User: The target is ribosome maturation factor RimM from Actinomycetota.

Target sequence: MNSSTDRGRVTVGRIGRPHGLRGEVTVLPDSDDPDRFAAGSTMLTDRGRTLVVAATSRYRDRGLIVRFEGVGDRDQAEALRGSILTVGADDRRLLDEGEFWPDDLVGLTAVSPEGRVLGVVTAVELGVGQHRIVVATPDGEDVLVPFVDDLVGDPEDGRIEIHRPAGLFDH

Starting minibinder: QKPKKYKGPPDPFEELSKEEQIKRLEKIMRGLNYLYEEVMEELEEASPDDEEEIEKLRKQLENIEARFERAARQLEEVKRQ

Structure prediction before any mutation:
Amino acid sequence: MNSSTDRGRVTVGRIGRPHGLRGEVTVLPDSDDPDRFAAGSTMLTDRGRTLVVAATSRYRDRGLIVRFEGVGDRDQAEALRGSILTVGADDRRLLDEGEFWPDDLVGLTAVSPEGRVLGVVTAVELGVGQHRIVVATPDGEDVLVPFVDDLVGDPEDGRIEIHRPAGLFDH
Amino acid sequence: QKPKKYKGPPDPFEELSKEEQIKRLEKIMRGLNYLYEEVMEELEEASPDDEEEIEKLRKQLENIEARFERAARQLEEVKRQ
């Protein structure tokens, strides 16, 4: 069996037993993306079946109750039992406009408004009250920049502008 | 106006899958390689008489290279898991 990474696929959960009589199943998630199992999400099973989430609700501490489109009774739900759910590695690119994964920011060149290279983004960290990007500078320092519209632009052409680098990058 | 949003909280590196760790390290290394080339170009364009600027740029190249090497070692370690 090829790993999901060799085909660009990532495991996100496992289907458990049928729940009720209307085709719902339990799912144990293996993903920290809160939108992974939102209605409309598409995933592929390890058995080659494409599934679309119709509805999701919480189940016990760590589980979900999921109804998939086209799965309408208990016999159909039982046929899914034990399936491993995967998504494409690039599925993270299906973001709402203006949303970013941390992984989309790492590796970008940080630049000043004048185009001067400030460093490279190496991480996104939770700061006090807000997320921050970590910029590794040529001088060997890590500069933490609050990830807010006033200070940081949108990624473009492998770069990200730091709008007001004075006070953050050698002033 | 464009509000900045994330899909969920940032993941600690250690909690990423092996393949996600590899991709993140490769992205960091590509960014560092680009940064190295930018500083190298600055060094090539610096006035030969500006000894302070030349020494600063050389130190920057050393710092970038050291960080690149650390990421490369970490990448090899992850691949061996």

Model: All structures and outcomes here are computed, and none has been checked by experiment.

User: Claim: changing the binder's glycine 31 to asparagine, leucine 32 to isoleucine, tyrosine 34 to asparagine and valine 39 to phenylalanine improves binding. Agree or disagree?

Model: Disagree; predicted binding is far worse, with no reliable placement on the target. Originally, Leu32, Tyr34 and Val39 in the first helix rest against the target's Val120, Thr109 and Pro138, respectively. Gly31 grazes the target's Gly107 and Val120, so a side chain there may not fit.

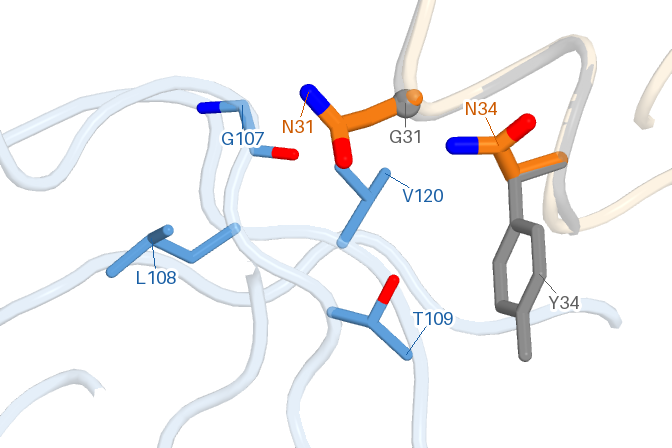
Glycine 31 to asparagine and tyrosine 34 to asparagine, overlaid on the earlier pose near target Gly107, Thr109 and Val120, with old side chains gray, new ones orange and target residues blue. Throughout, dashed lines are the polar contacts of just the one model drawn; only those that persist from model to model count as bonds in the text.

User: How do lysine 7 to glutamine, glycine 31 to tyrosine, tyrosine 34 to methionine and leucine 35 to isoleucine alter the interaction?

Model: The predicted interaction is greatly diminished, and no convincing pose emerges. Glutamine cannot reproduce Lys7's salt bridges to the target's Asp35 and Glu99. Crowding at position 31 is again plausible, as is disturbance of Leu35's fit against the target's Gly119 and Pro138.

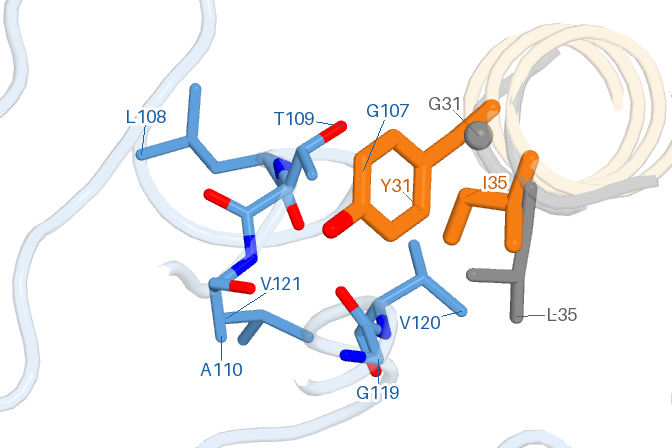
Leucine 35 to isoleucine and glycine 31 to tyrosine, overlaid on the earlier pose near target Gly107, Gly119 and Val120.

User: Do lysine 4 to phenylalanine, aspartate 11 to serine and glutamine 60 to aspartate make the binder stick better?

Model: No, they make predicted binding worse. Lys4, in the N-terminal loop, forms salt bridges with the target's Asp149 and Asp154 and a hydrogen bond to its Val152 backbone. Phenylalanine keeps only packing against target Phe147 and Val148. In the second helix, Asp60 loses the hydrogen bond to target Asp139 and may repel it. Ser11 makes little contact.

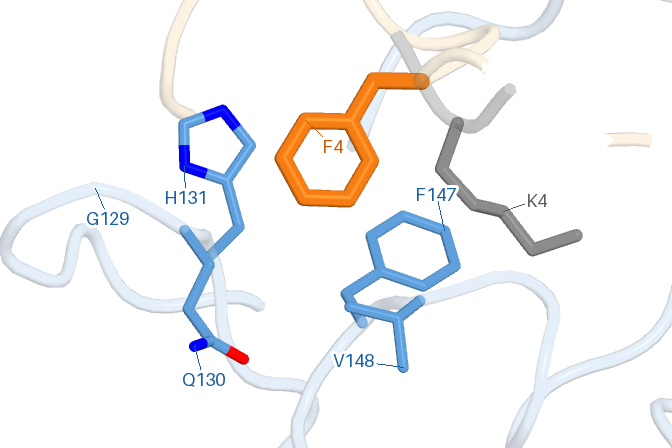
Lysine 4 to phenylalanine near target Phe147 and Val148, with the old binder overlaid on the new pose.

User: Suppose glutamate 19 to lysine, leucine 32 to phenylalanine, isoleucine 64 to methionine and arginine 67 to glutamine were present. Would the binder be poorer?

Model: Yes, much poorer in the prediction. Gln67 loses arginine's salt bridge to the target's Asp142 and its packing on Ala136, the likeliest cost. Phe32 extends from target Val120 to Thr122 and Ala136, Met64 keeps the contact with target Pro138, and position 19 stays off the interface.

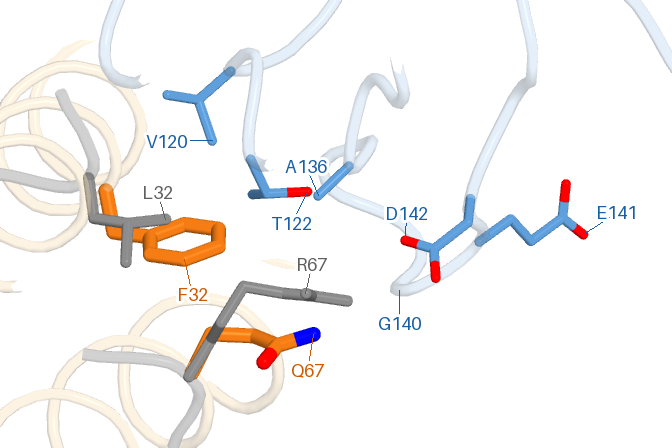
Leucine 32 to phenylalanine and arginine 67 to glutamine near target Val120, Thr122, Ala136 and Asp142.

User: True or false: glutamine 60 to alanine with asparagine 63 to aspartate strengthens binding.

Model: False; predicted binding gets far weaker, and the pose becomes uncertain. Gln60 hydrogen-bonds to the target's Asp139, and Asn63 to the backbone of its Pro138 and Asp139. Neither new side chain can donate such bonds, and aspartate brings negative charge toward an acidic loop, which probably adds to the loss.

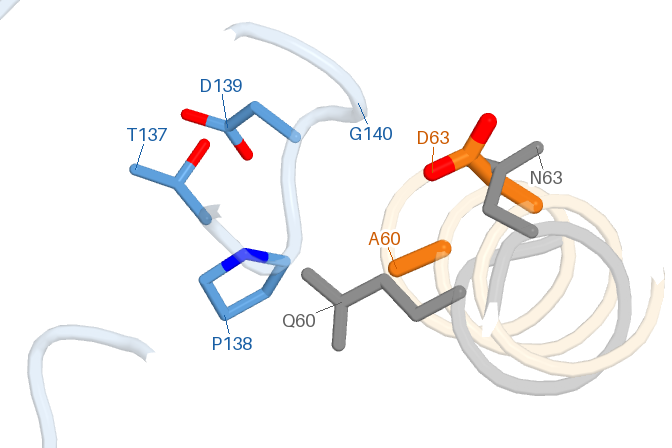
Asparagine 63 to aspartate and glutamine 60 to alanine near target Pro138, Asp139 and Gly140.

User: Characterise the effect of lysine 2 to glutamine, lysine 5 to leucine and glycine 31 to leucine.

Model: Strongly unfavourable: modelled binding suffers, leaving no dependable pose. Lys2 only brushes the target's Asp149. Lys5 lies against target Glu99 and bonds to Gly98 and Phe100 through its backbone, which leucine could also do. Suspicion falls again on filling the space at Gly31, though that substitution is never tested alone.

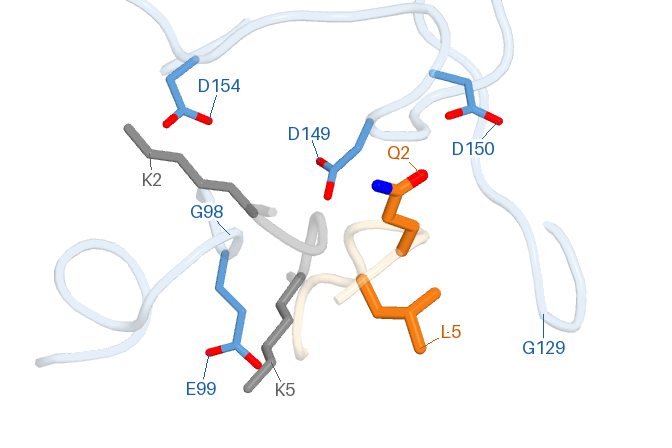
Lysine 5 to leucine and lysine 2 to glutamine near target Gly98, Glu99 and Asp149.

User: Claim: the variant with tyrosine 6 to leucine, isoleucine 28 to glutamate, glutamate 38 to alanine and glutamine 60 to methionine beats the running best. Agree?

Model: Disagree; it is predicted to bind far worse. Glu28 puts a charge where isoleucine covered the target's Val106 and loses that contact, while Met60 drops the hydrogen bond to target Asp139. These look costlier than Leu6, which trades target Val124 for Pro102 and Phe147, or Ala38, which still touches target Val117.

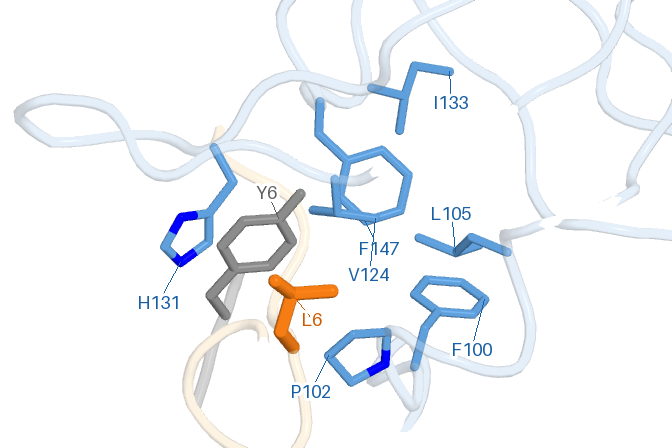
Tyrosine 6 to leucine near target Phe100, Pro102, His131 and Phe147.

User: State how lysine 4 to glutamine with glycine 8 to alanine alters the interaction.

Model: The computed interaction is diminished. The pose shifts, Gln4 retains none of lysine's contacts, and the binder's Tyr6 leaves the target's His131. Ala8 also loses glycine's light touch on that histidine. Lys4's charge may anchor the loop, although alanine could separately restrict how it bends.

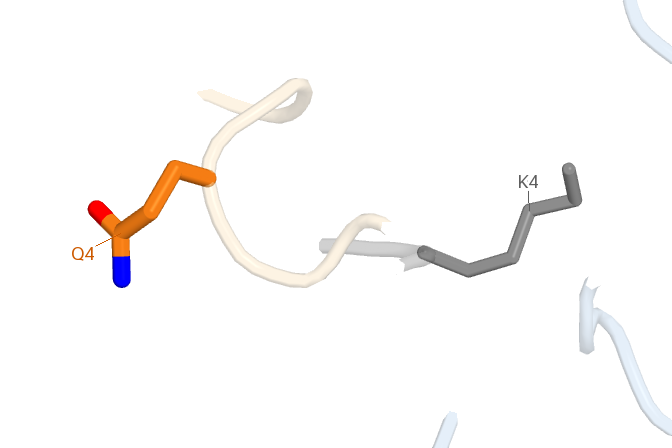
Lysine 4 to glutamine, with the old binder overlaid on the new pose and no target residue close enough to draw.

User: Does lysine 2 to asparagine with lysine 23 to arginine help the binder stick?

Model: Yes, it improves predicted binding, and this variant becomes the running best. Asn2 forms a backbone-to-backbone hydrogen bond with the target's Asp149, which lysine only brushed. Lys23 had no lasting contact, but Arg23, in the first helix, makes a salt bridge to target Asp103, despite the like charge of target Arg92 nearby. Either gain could be responsible.

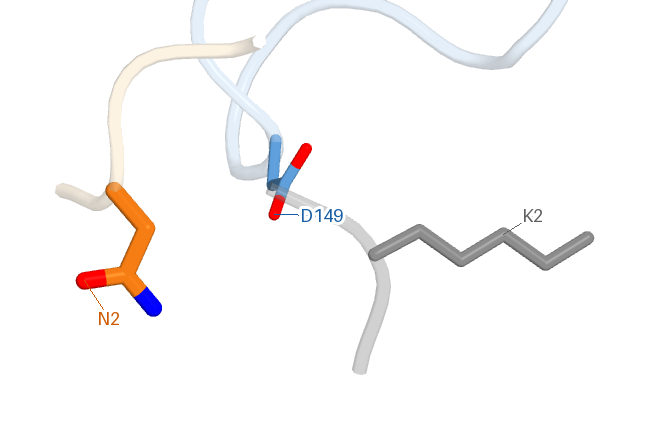
Lysine 2 to asparagine near target Asp149, with the old binder overlaid on the new pose.

User: Suppose we add glutamine 1 to asparagine, leucine 35 to phenylalanine, glutamate 38 to aspartate and arginine 67 to leucine. Would binding be poorer?

Model: Yes, far poorer by prediction, with no trustworthy pose. Leucine cannot replace Arg67's salt bridge to the target's Asp142, and phenylalanine may be too bulky for Leu35's place against target Gly119 and Pro138. The shorter residues at 1 and 38 might also lose touch with target Val148 and Val117.

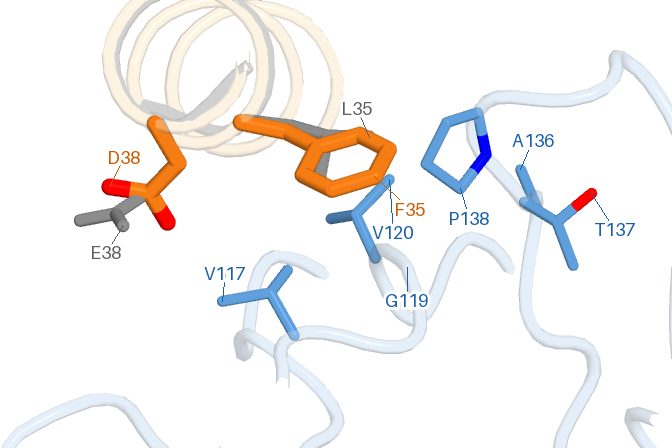
Leucine 35 to phenylalanine and glutamate 38 to aspartate, overlaid on the earlier pose near target Val117, Gly119 and Pro138.

User: True or false: lysine 5 to arginine, tyrosine 6 to valine, lysine 7 to alanine and glutamate 20 to glutamine together strengthen binding.

Model: True, predicted binding improves, and all four carry forward. Arg5 adds a salt bridge to the target's Asp96 and a backbone bond to its Gly98, plausibly the main gain. Val6 keeps most of tyrosine's packing, including target Pro102, Val124 and Phe147. Ala7 preserves the backbone bond to target Phe100, so lysine seems dispensable there. Gln20 has no lasting contact.

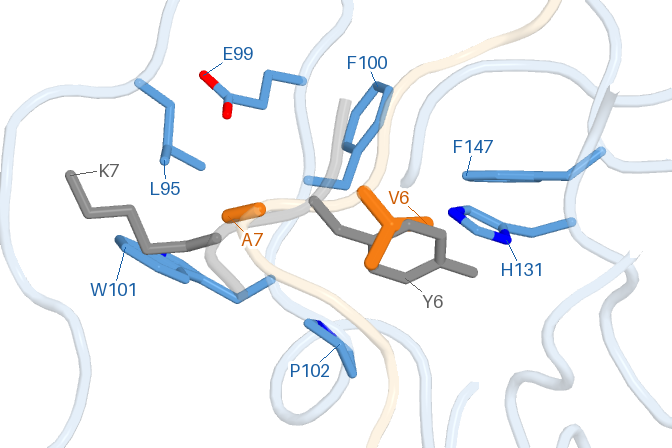
Lysine 7 to alanine and tyrosine 6 to valine near target Glu99, Phe100, Trp101 and Pro102.

User: Characterise the effect of lysine 4 to methionine with leucine 35 to glutamate.

Model: Very unfavourable in the prediction, which finds no reliable pose. Methionine has roughly lysine's length but cannot form its salt bridges to the target's Asp149 and Asp154. Glutamate puts a charge where leucine meets target Gly119 and Pro138. Either could unseat the binder.

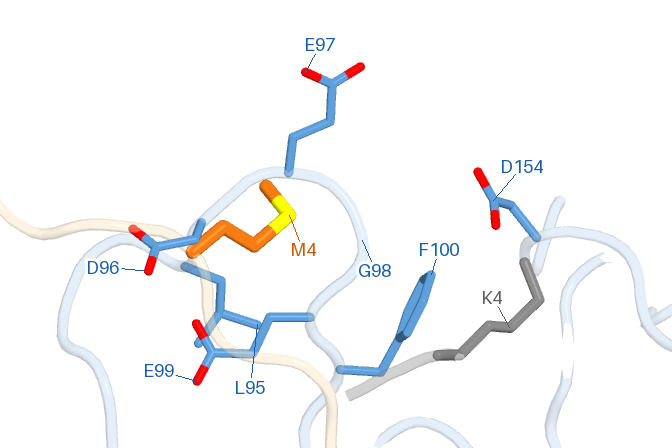
Lysine 4 to methionine, overlaid on the earlier pose near target Glu99, Phe100 and Asp154.

User: Claim: glutamine 1 to asparagine, proline 3 to isoleucine, proline 10 to isoleucine and leucine 32 to phenylalanine give a better binder. Agree or disagree?

Model: Disagree; predicted binding is about equal, so the running best stays. Ile10 adds the target's Glu125 to proline's contacts, and Phe32 again reaches beyond target Val120 to Thr122 and Ala136, while positions 1 and 3 remain marginal. The extra packing brings no net benefit, but Phe32 appears tolerated.

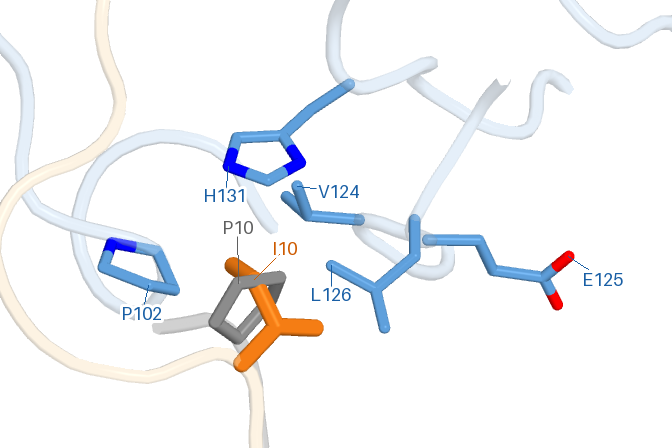
Proline 10 to isoleucine near target Val124, Glu125, Leu126 and His131.

User: How do proline 3 to asparagine, tyrosine 34 to valine and glutamate 45 to asparagine alter the interaction?

Model: The modelled interaction is enhanced, making this the running best. Where proline made only glancing contacts, Asn3 hydrogen-bonds through its backbone to the target's Asp149, perhaps because it has the amide hydrogen proline lacks. Val34 gives up tyrosine's hydrogen bond to target Arg159 and most of its packing on Thr109, but the binder's Glu38 now forms a salt bridge with that arginine. Asn45 stays off the interface.

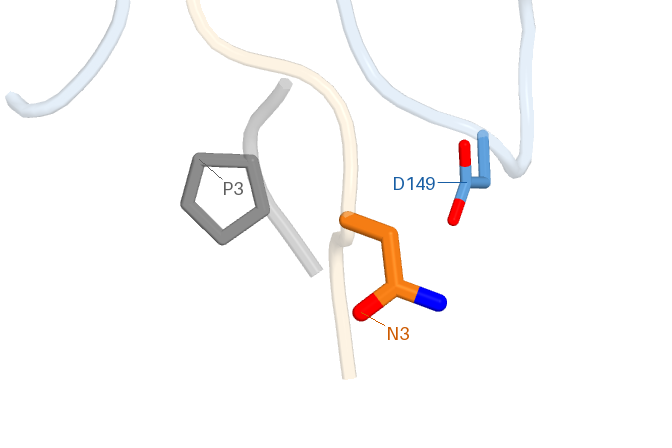
Proline 3 to asparagine near target Asp149, with the old binder overlaid on the new pose.

User: Do arginine 24 to asparagine, leucine 32 to methionine and isoleucine 64 to valine make it stick better?

Model: No, predicted binding is worse. Asn24 still touches the target's Val106 but loses the salt bridge to Asp103, a likely cause. Met32 and Val64 keep their contacts with target Val120 and Pro138, while the N-terminal loop rearranges its hydrogen bonds.

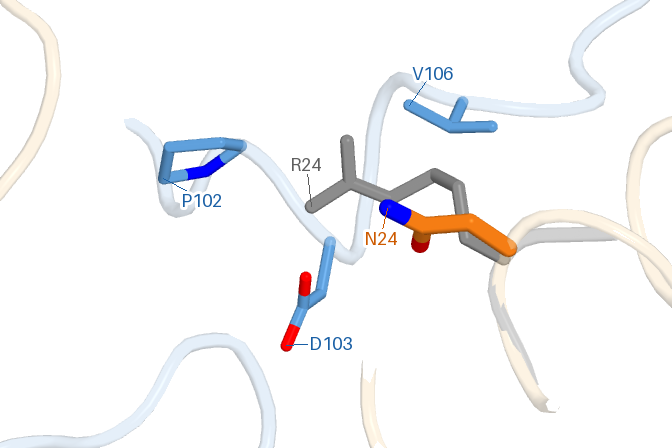
Arginine 24 to asparagine near target Pro102, Asp103 and Val106.

User: Suppose glutamate 19 to proline, arginine 23 to phenylalanine and isoleucine 28 to tyrosine were present. Would this be a poorer binder?

Model: Yes, it is expected to be poorer. Phe23 rests against the target's Gly8 and Asp103 but cannot keep the salt bridge. Tyr28 leaves target Val106 for Val120, suggesting that isoleucine fits this spot better. Pro19 only grazes target Thr11.

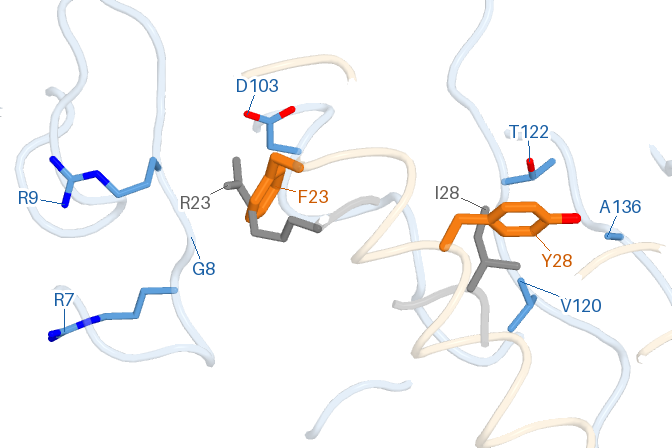
Arginine 23 to phenylalanine and isoleucine 28 to tyrosine near target Gly8, Asp103, Val120 and Thr122.

User: True or false: lysine 4 to threonine, leucine 32 to isoleucine, leucine 35 to asparagine and glutamine 60 to methionine strengthen binding.

Model: False; predicted binding gets far weaker. Thr4 loses lysine's salt bridges and packing, Ile32 hardly reaches the target's Val120, and Met60 loses the hydrogen bond to target Asp139. Asn35 bonds to the backbone of target Gly119 and Val120 but leaves Pro138, and those new bonds apparently cannot offset the losses.

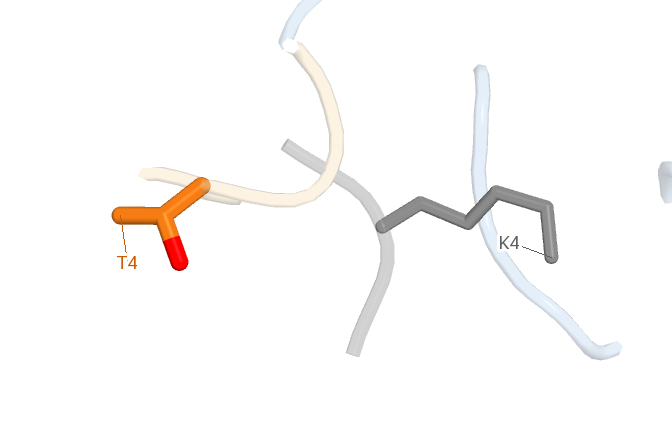
Lysine 4 to threonine, with the old binder overlaid on the new pose and no target residue close enough to draw.

User: Which design is best overall, and what does this target want?

Model: The best carries Asn2, Asn3, Arg5, Val6, Ala7, Gln20, Arg23, Val34 and Asn45. It is predicted to bind far better than the start, with a confidently modelled interface.

Its sequence is: QNNKRVAGPPDPFEELSKEQQIRRLEKIMRGLNVLYEEVMEELENASPDDEEEIEKLRKQLENIEARFERAARQLEEVKRQ

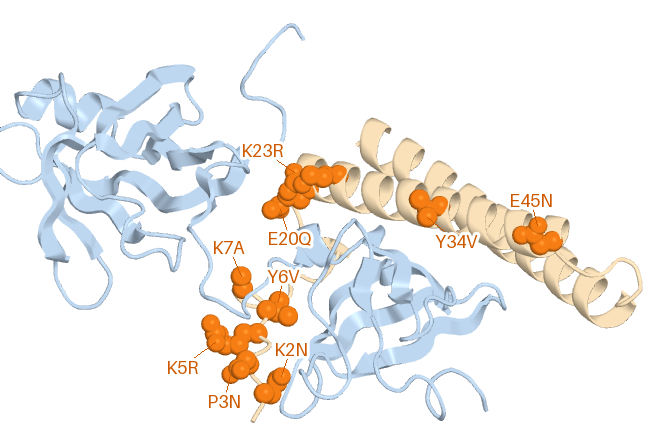
The whole final complex, with the target pale blue, the binder pale orange and side chains that differ from the start as orange spheres.

Substitutions always come in groups, so individual roles are inferred. The predictions favour positive charges facing the target's aspartates: Lys4 at Asp149 and Asp154, Arg5 at Asp96, Arg23 and Arg24 at Asp103, and Arg67 at Asp142. They also favour backbone hydrogen bonds from binder positions 2 and 3 to target Asp149, and from 5 and 7 to target Phe100, with small hydrophobic side chains sufficing at 6 and 7.

Along the helices, they favour aliphatic Ile28, Leu32 and Leu35 against the target's Val106, Val120 and Pro138, respectively, with some latitude at 32. The neutral amides Gln60 and Asn63 suit the target's loop around Asp139, and Glu38 pairs with its Arg159. The predictions argue against removing Lys4 or Arg67, adding a side chain at Gly31, replacing Leu35, or placing acidic residues at 28, 35, 60 or 63.